The target is acylphosphatase from Lactobacillales: MRAVTLKATGRVQGVGFRWATKVAADKCGVNGIVRNLMDGSVFIEAEGEDQRVQVFIDVVRQSPTDFGKVKHLEVHEVEPQNYHDFRITN

The starting design is an antibody Fv, numbered sequentially along each chain: VH: EVQLLESGPELVRLGASVKVSCKASGYTSTYPFMYWVKQSHGKSLEWIGYIFVHNGETSYNQKFKGKATLTVDKSSSTAFMHLNSLTSEDSAVYYCARLEFNEEDDTIFNYWGQGTSVTVSS VL: DIVMTQAAPSVPVTPGESVSISCRSSKSAYIFNLFNRLYWFLQRPGQSPQLLIYRGSNRHSGVPDRFSGSGSGTAFTLRISKVEAEDVGVYYCMQVDNLTFTFGGGTKLDVK

Predicted starting complex, target first:
Amino acid sequence: MRAVTLKATGRVQGVGFRWATKVAADKCGVNGIVRNLMDGSVFIEAEGEDQRVQVFIDVVRQSPTDFGKVKHLEVHEVEPQNYHDFRITN
Amino acid sequence: EVQLLESGPELVRLGASVKVSCKASGYTSTYPFMYWVKQSHGKSLEWIGYIFVHNGETSYNQKFKGKATLTVDKSSSTAFMHLNSLTSEDSAVYYCARLEFNEEDDTIFNYWGQGTSVTVSS
Amino acid sequence: DIVMTQAAPSVPVTPGESVSISCRSSKSAYIFNLFNRLYWFLQRPGQSPQLLIYRGSNRHSGVPDRFSGSGSGTAFTLRISKVEAEDVGVYYCMQVDNLTFTFGGGTKLDVK
């Protein structure tokens, strides 16, 4: 079990990024949340099997949408929250 | 229900500049994505660039860097394209177009203006 | 640079028949097997372009289900079943890659 938070900075709001992140999370088999932050960035919590979490991070870093662009991605290891799905909040 | 209305036809002289406007009505998104397309007579569509209306961020086709400048006026819901140093190769129809995204279900909405004819004469 | 090729400049068709329009890209339109970045547009005579298909196979709002997009990697097809007289025009494919839009040369649907 690995749990991370991600903060994506760049052209990440208003371009379908949260939806694309959820699709990527469901395909990778990771649970958590994605939401917009007031500073124009996107915040993600993701947890699951270690290798699946790493694949998910790689997908997010490379921008999973055709019009979005992740310019910077912060990654932090955290304690699992025991999510049972991946949801868009906010 | 979004409609884009472009400014009328332009006849301009070599070396002059022109500014084409594109007014949007029926706005449905906070983060509209506006782009411009050139179509020379009898030819395909060429992307000029786009502007992300929320923050004014632009991206240009390399061919049009230095030729075209894109701006927006959010208070009037109007996008603008400025073409400088006009030559006969700039004679074309210019379209504005708008992309809007529904972030909850991957739906895209796309709208086009009616086109603005620019004719460059000597 | 990406090159989008529509090999057929014109395709004749009789109303009621089905037709396919091909598009090839010099670079794959897919990212992560998740998103197809290929779009189809129609420009009817004297009109502005309009979006038909986005992300490979999704019909834009108001587009009849006789229009369908398919394909993978670098080869894509727009199929029009039971062609109607209103379907006349030029069909363009377009790929978005690295925030750059590239259109194909267009294929005219010549309805007899």

All structures and binding outcomes here are computer predictions, not measurements.

What does H:E103Y do in CDR-H3? Predicted binding is much weaker. In the starting design, this glutamate forms a salt bridge with R18, hydrogen-bonds to the backbone of G14 and lies against G14 and G16 (H: and L: mark the antibody's heavy and light chains, and unprefixed residues are the target's). The mutant has no reliable docked position, so its contacts cannot be read. A bulky, uncharged ring is probably a poor substitute for a carboxylate beside an arginine and a glycine-rich loop.

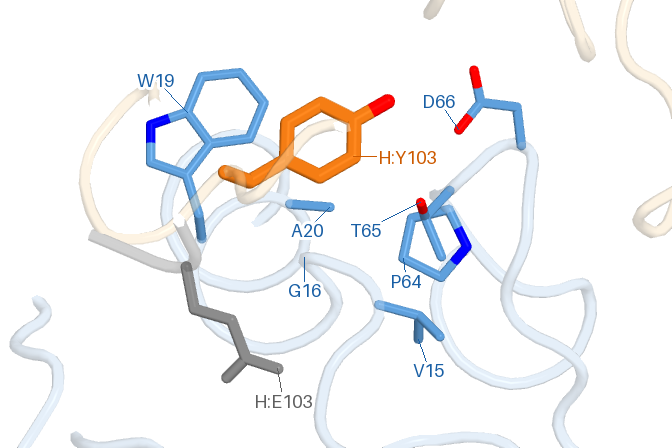
H:E103Y overlaid on the earlier pose near V15, G16 and W19, with the old side chain in gray, the new one in orange and target residues in blue. These views use one predicted model apiece and draw its polar contacts as dashes; a bond that most other predictions lack is treated as absent in the text.

How does H:Y31A fare in CDR-H1? The replacement is predicted to be neutral. The tyrosine rests against G14, whereas alanine only grazes it. Losing a whole ring makes little difference, which suggests that this contact contributes little. The starting sequence remains the working design.

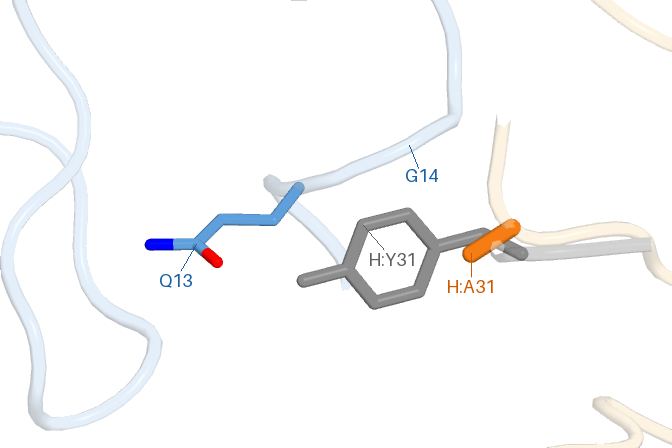
H:Y31A beside Q13 and G14.

What happens with L:Y39G, in CDR-L1? The mutant ranks far lower, and the model cannot place it with confidence. The tyrosine hydrogen-bonds to D66 and presses against F67, pairing a hydroxyl with an acid and a ring with a ring. Glycine can do neither, and its flexibility may also unsettle the antibody's loop.

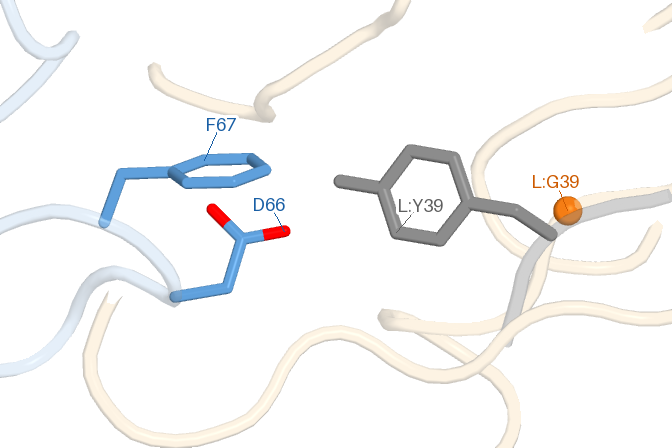
L:Y39G overlaid on the earlier pose, with D66 and F67.

What about H:D106V/L:F101V, which changes CDR-H3 and CDR-L3 together? This mutant is expected to be a much weaker binder. Before the change, H:D106 lies against W19 on a target helix, and L:F101 contacts F67. Afterward, there is no dependable pose. Valine removes a charge at one site and an aromatic ring at the other, and either loss could be responsible.

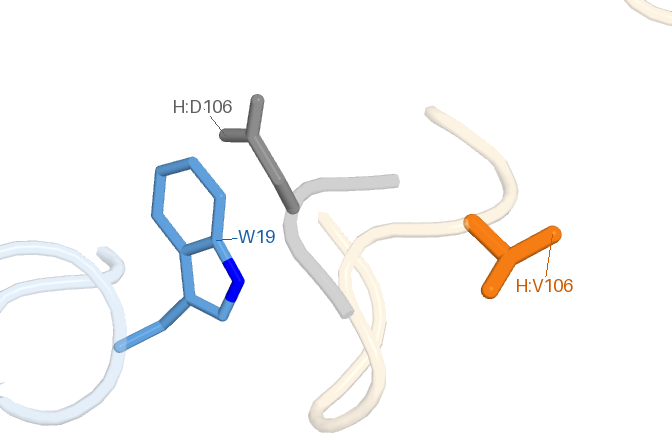
H:D106V overlaid on the earlier pose, next to W19.

How does H:F101V/L:Y39L, in CDR-H3 and CDR-L1, compare? Predicted binding is far weaker, and the docking is again uncertain. H:F101 originally touches V15 and F67, while L:Y39 engages D66 and F67. Both replacements are hydrophobic, but they take away rings beside F67, and leucine cannot hydrogen-bond to D66. Greasiness alone seems insufficient here, though the effects of the two changes cannot be separated.

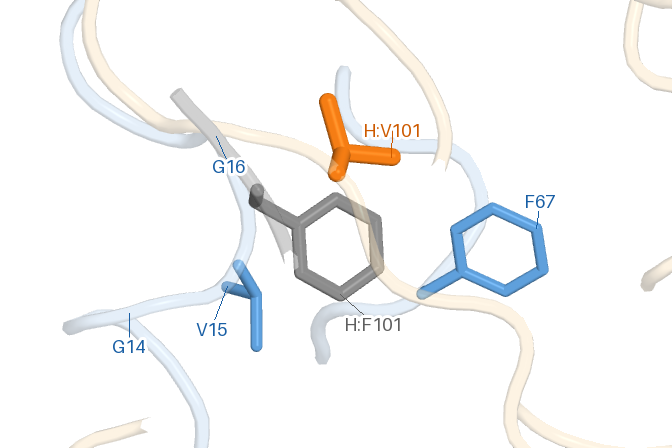
H:F101V with G14, V15, G16 and F67.

What is the effect of L:F35S in CDR-L1? It is predicted to be strongly deleterious. The phenylalanine covers a nonpolar patch formed by W19 and A20 on the helix and P64 on a neighboring loop. No trustworthy arrangement emerges with serine, which is presumably too small and polar to cover that surface.

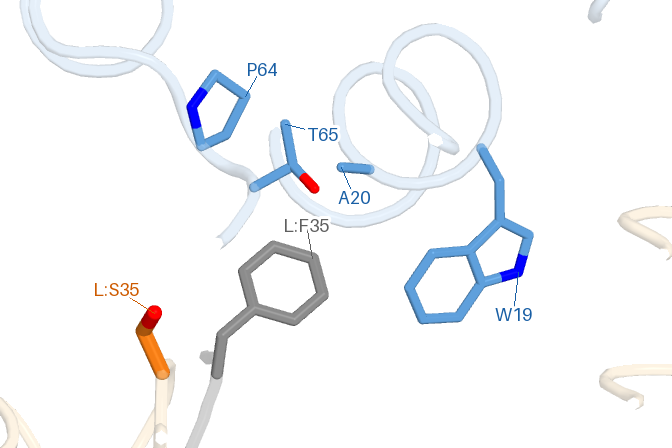
L:F35S overlaid on the earlier pose, among W19, A20, P64 and T65.

Does L:I31V, also in CDR-L1, make a difference? Predicted binding is essentially unchanged. Isoleucine only brushes S63 and P64, and the shorter valine has no consistent contact with the target. There seems to be little to lose by trimming this side chain, and the working design keeps its isoleucine.

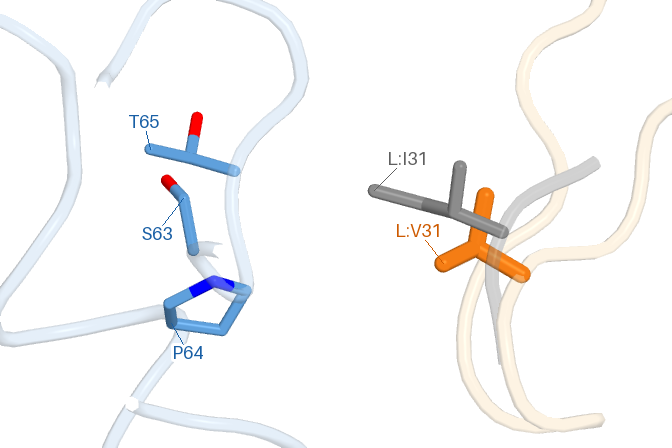
L:I31V near S63, P64 and T65.

Where does H:Y50R, in CDR-H2, rank? It ranks much lower. The tyrosine lies along R11, on a target strand, and hydrogen-bonds to it. The mutant yields no convincing complex, but charge repulsion is a likely explanation, since the replacement puts one arginine next to another.

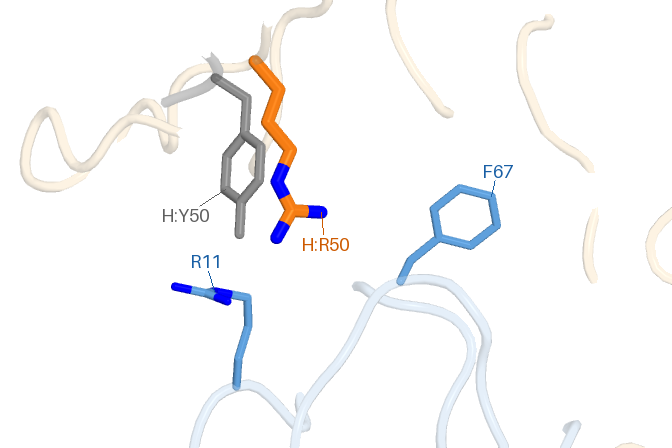
H:Y50R with R11 and F67.

What comes of L:L99A in CDR-L3? Predicted binding is much stronger, and this mutant becomes the working design. Leucine contacts F67. Alanine keeps that contact and adds a hydrogen bond between its own backbone and that of D66. The smaller side chain plausibly lets the two loops draw closer.

The surroundings shift too. L:N98 gains a hydrogen bond to R11, H:F52 takes over from H:Y50 in lying against that arginine, and H:E57 loses its salt bridge with K71.

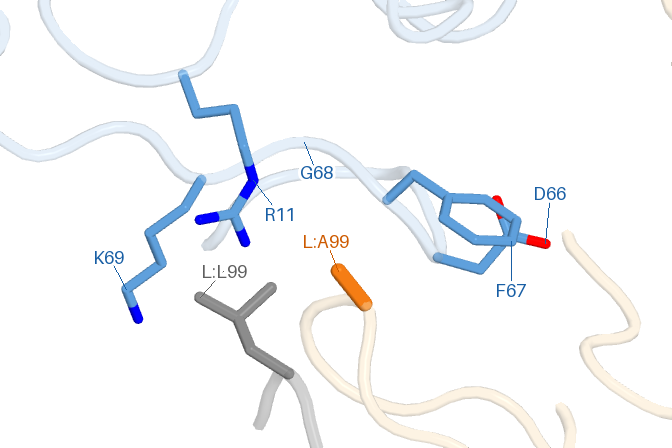
L:L99A with R11, D66, F67, G68 and K69.

How does the new working design respond to H:F101W in CDR-H3? The mutant is expected to bind far more weakly. Phenylalanine nestles against V15, G16 and F67. Tryptophan keeps F67 and reaches W19, but leaves V15 and G16. Elsewhere, H:Y31 loses its packing with Q13, H:F52 with V15, and L:F32 with Q62. The larger ring appears to fit poorly enough to disturb both antibody chains.

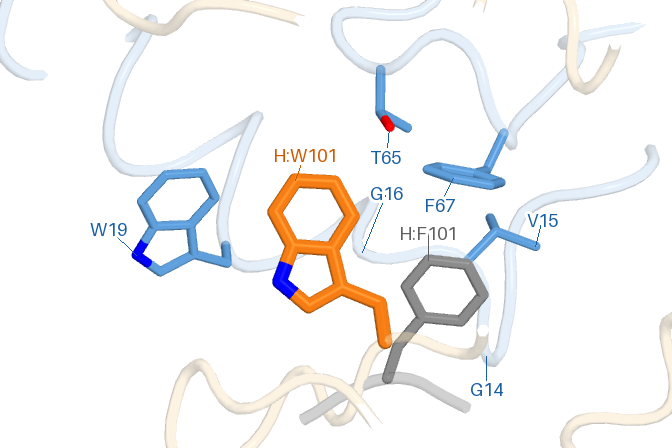
H:F101W among G14, V15, G16, W19, T65 and F67.

What does L:R37T change in CDR-L1? The mutant ranks about level with the working design and is not carried forward. Arginine sits against D66 without forming a salt bridge, and threonine touches the same residue. Despite the acid next door, positive charge seems dispensable at this position.

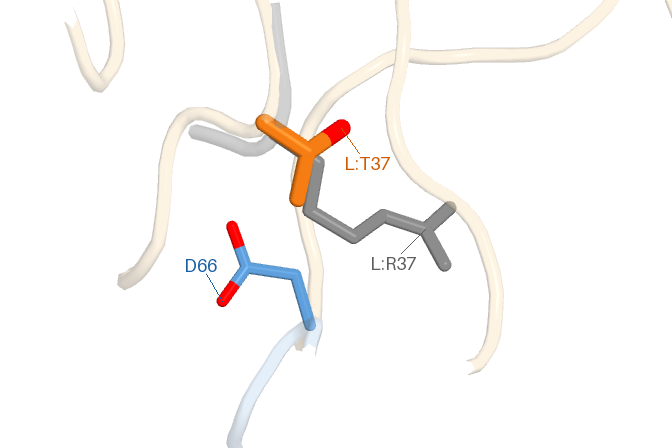
L:R37T beside D66.

How does L:F32V/L:R55P, in CDR-L1 and CDR-L2, turn out? The pair is predicted to be highly deleterious. L:F32 rests on V59 and Q62 in a target helix, while valine just skims V59. L:R55 forms a salt bridge with D66, which proline hardly reaches. L:R37 picks up a salt bridge to D66, but the heavy chain loses contacts with Q13, G14 and V15. The drop could reflect the missing ring, the missing charge or proline's constraint on the backbone.

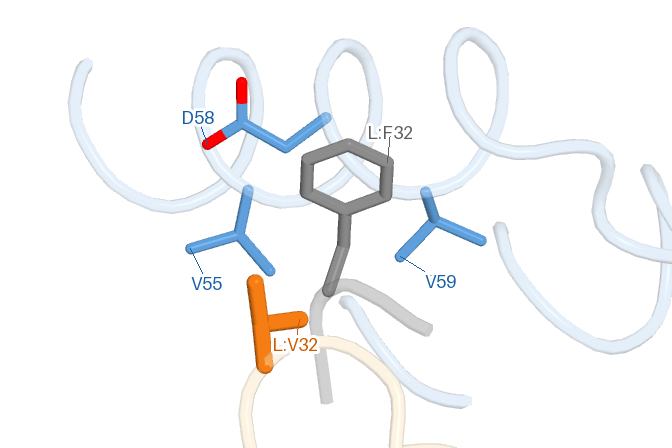
L:F32V near V55, D58 and V59, with the old binder overlaid on the new pose.

And H:D106P, in CDR-H3? Predicted binding is weaker. Proline touches W19 just as aspartate does, but H:F101 loses its contact with V15, and L:F101 its contact with F67. The cost may therefore be indirect, with a rigid residue reshaping the loop and shifting nearby side chains.

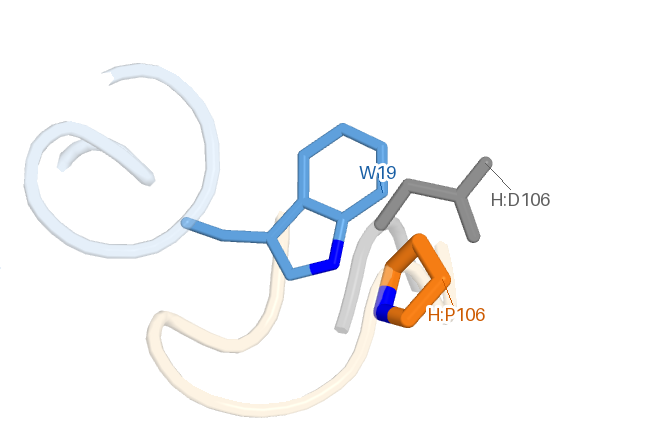
H:D106P next to W19.

What follows from H:Y31K/L:V96T, in CDR-H1 and CDR-L3? This mutant ranks higher and becomes the working design. By now, H:Y31 hydrogen-bonds to Q13 and touches both Q13 and G14. Lysine preserves the interactions with Q13 but lets go of G14. At L:96, the similarly shaped but more polar threonine keeps valine's contact with F67 and gives up its packing against D66.

CDR-H3 also rearranges. H:E103 loses its hold on G14 and V15 and makes a backbone hydrogen bond to R18, H:D105 bonds to the backbone of G16, and H:F101 reaches G14. This new arrangement may explain the gain, but neither replacement can be credited alone.

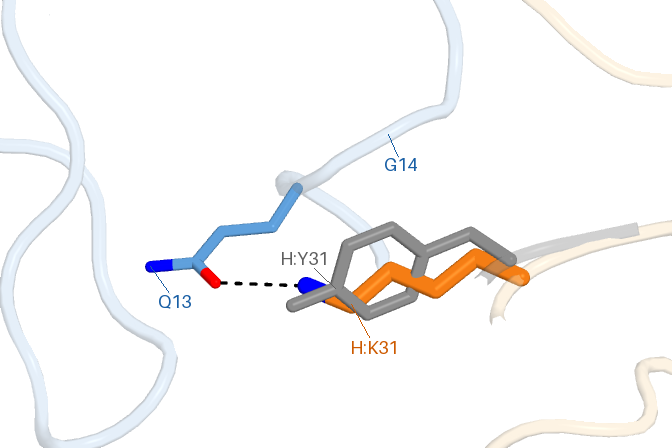
H:Y31K beside Q13 and G14.

What does H:F101Q do in CDR-H3? It is expected to make a weaker binder. Phenylalanine spans G14, V15, G16 and F67, whereas glutamine touches only G16 and W19. H:P32 and H:E103 pick up contacts with G14, but H:K31 parts from Q13 and H:L99 from F67. A flexible, polar side chain apparently cannot bridge the nonpolar surfaces of V15 and F67. Like tryptophan, it ends up at W19 and away from V15.

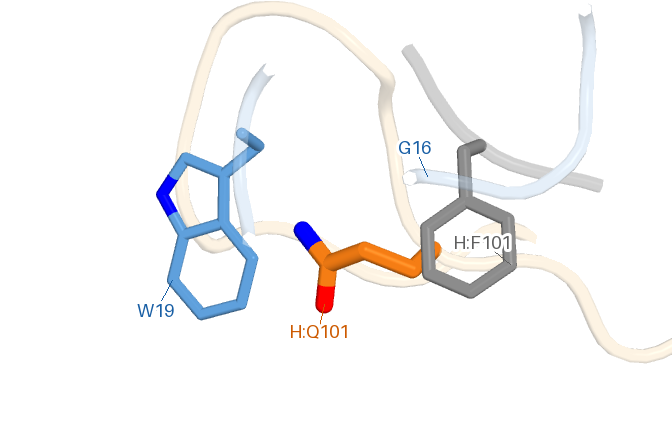
H:F101Q near G16 and W19, with the old binder overlaid on the new pose.

What is the outcome of L:I31Y in CDR-L1? The replacement is predicted to be beneficial and joins the working design. Isoleucine at this stage contacts T65 and D66. Tyrosine keeps both, extends to P64 and hydrogen-bonds to the backbone of S63. L:L34 gains V23 and P64 as L:F35 withdraws from those residues and from A20. Shortening this side chain made no difference earlier, so the benefit probably comes from the added reach and hydroxyl group.

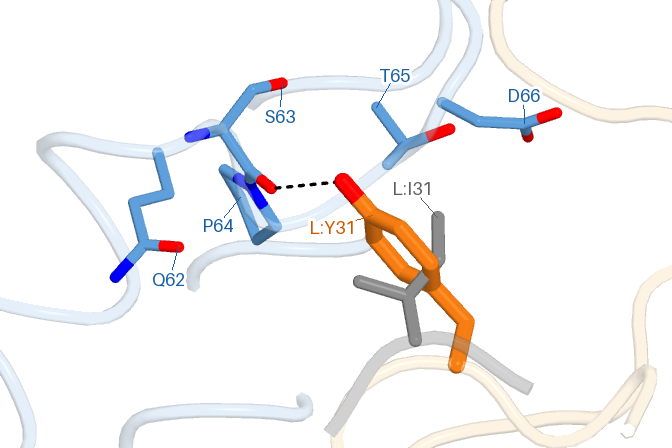
L:I31Y along Q62, S63, P64, T65 and D66.

The best design overall carries H:Y31K/L:I31Y/L:V96T/L:L99A. It ranks far higher than the starting design, and its interface is modeled with confidence.

Its sequence is: VH: EVQLLESGPELVRLGASVKVSCKASGYTSTKPFMYWVKQSHGKSLEWIGYIFVHNGETSYNQKFKGKATLTVDKSSSTAFMHLNSLTSEDSAVYYCARLEFNEEDDTIFNYWGQGTSVTVSS VL: DIVMTQAAPSVPVTPGESVSISCRSSKSAYYFNLFNRLYWFLQRPGQSPQLLIYRGSNRHSGVPDRFSGSGSGTAFTLRISKVEAEDVGVYYCMQTDNATFTFGGGTKLDVK

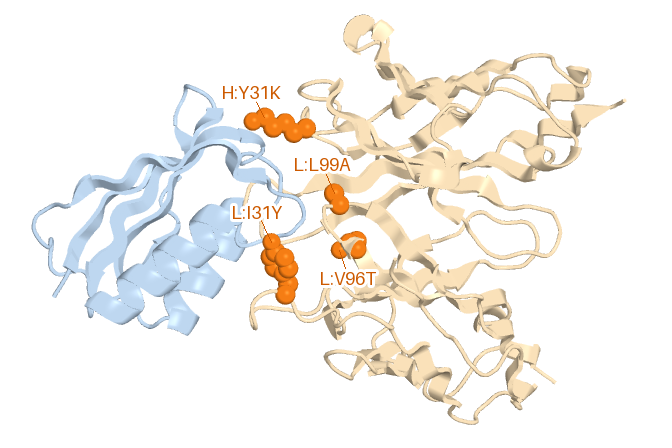
The whole final complex, with the target in pale blue, the binder in pale orange and the side chains that differ from the start as orange spheres.

So what does this target want from a binder? The predictions favor a close fit around the loop from S63 to F67. A small residue at L:99 accompanies backbone hydrogen bonding to D66, which also bonds with L:T96, L:D97 and L:N98 in the final model. Tyrosine at L:31 follows the same loop and reaches the backbone of S63. F67 is surrounded by H:F33, H:L99, H:F101, L:T96 and L:A99. At H:101, phenylalanine is preferred over both a larger ring and a polar chain, probably because it links F67 to V15.

Around that center, the predictions favor nonpolar cover for the helix from W19 to A24, supplied by L:L34 and L:F35, and acidic or hydrogen-bonding partners for the arginines. H:Y50 and H:E57 meet R11, while H:E103 and H:D105 meet R18. Tyrosine at L:39 also looks worth keeping, although it makes no direct contact in the final model. H:31 and L:37 appear more forgiving.

The changes to avoid, by these predictions, are a positive charge at H:50, tyrosine at H:103, proline at H:106, and stripping the ring from L:35 or L:39. Size is best judged site by site: the modeled interface prefers a smaller side chain at L:99, a larger one at L:31 and the original at H:101.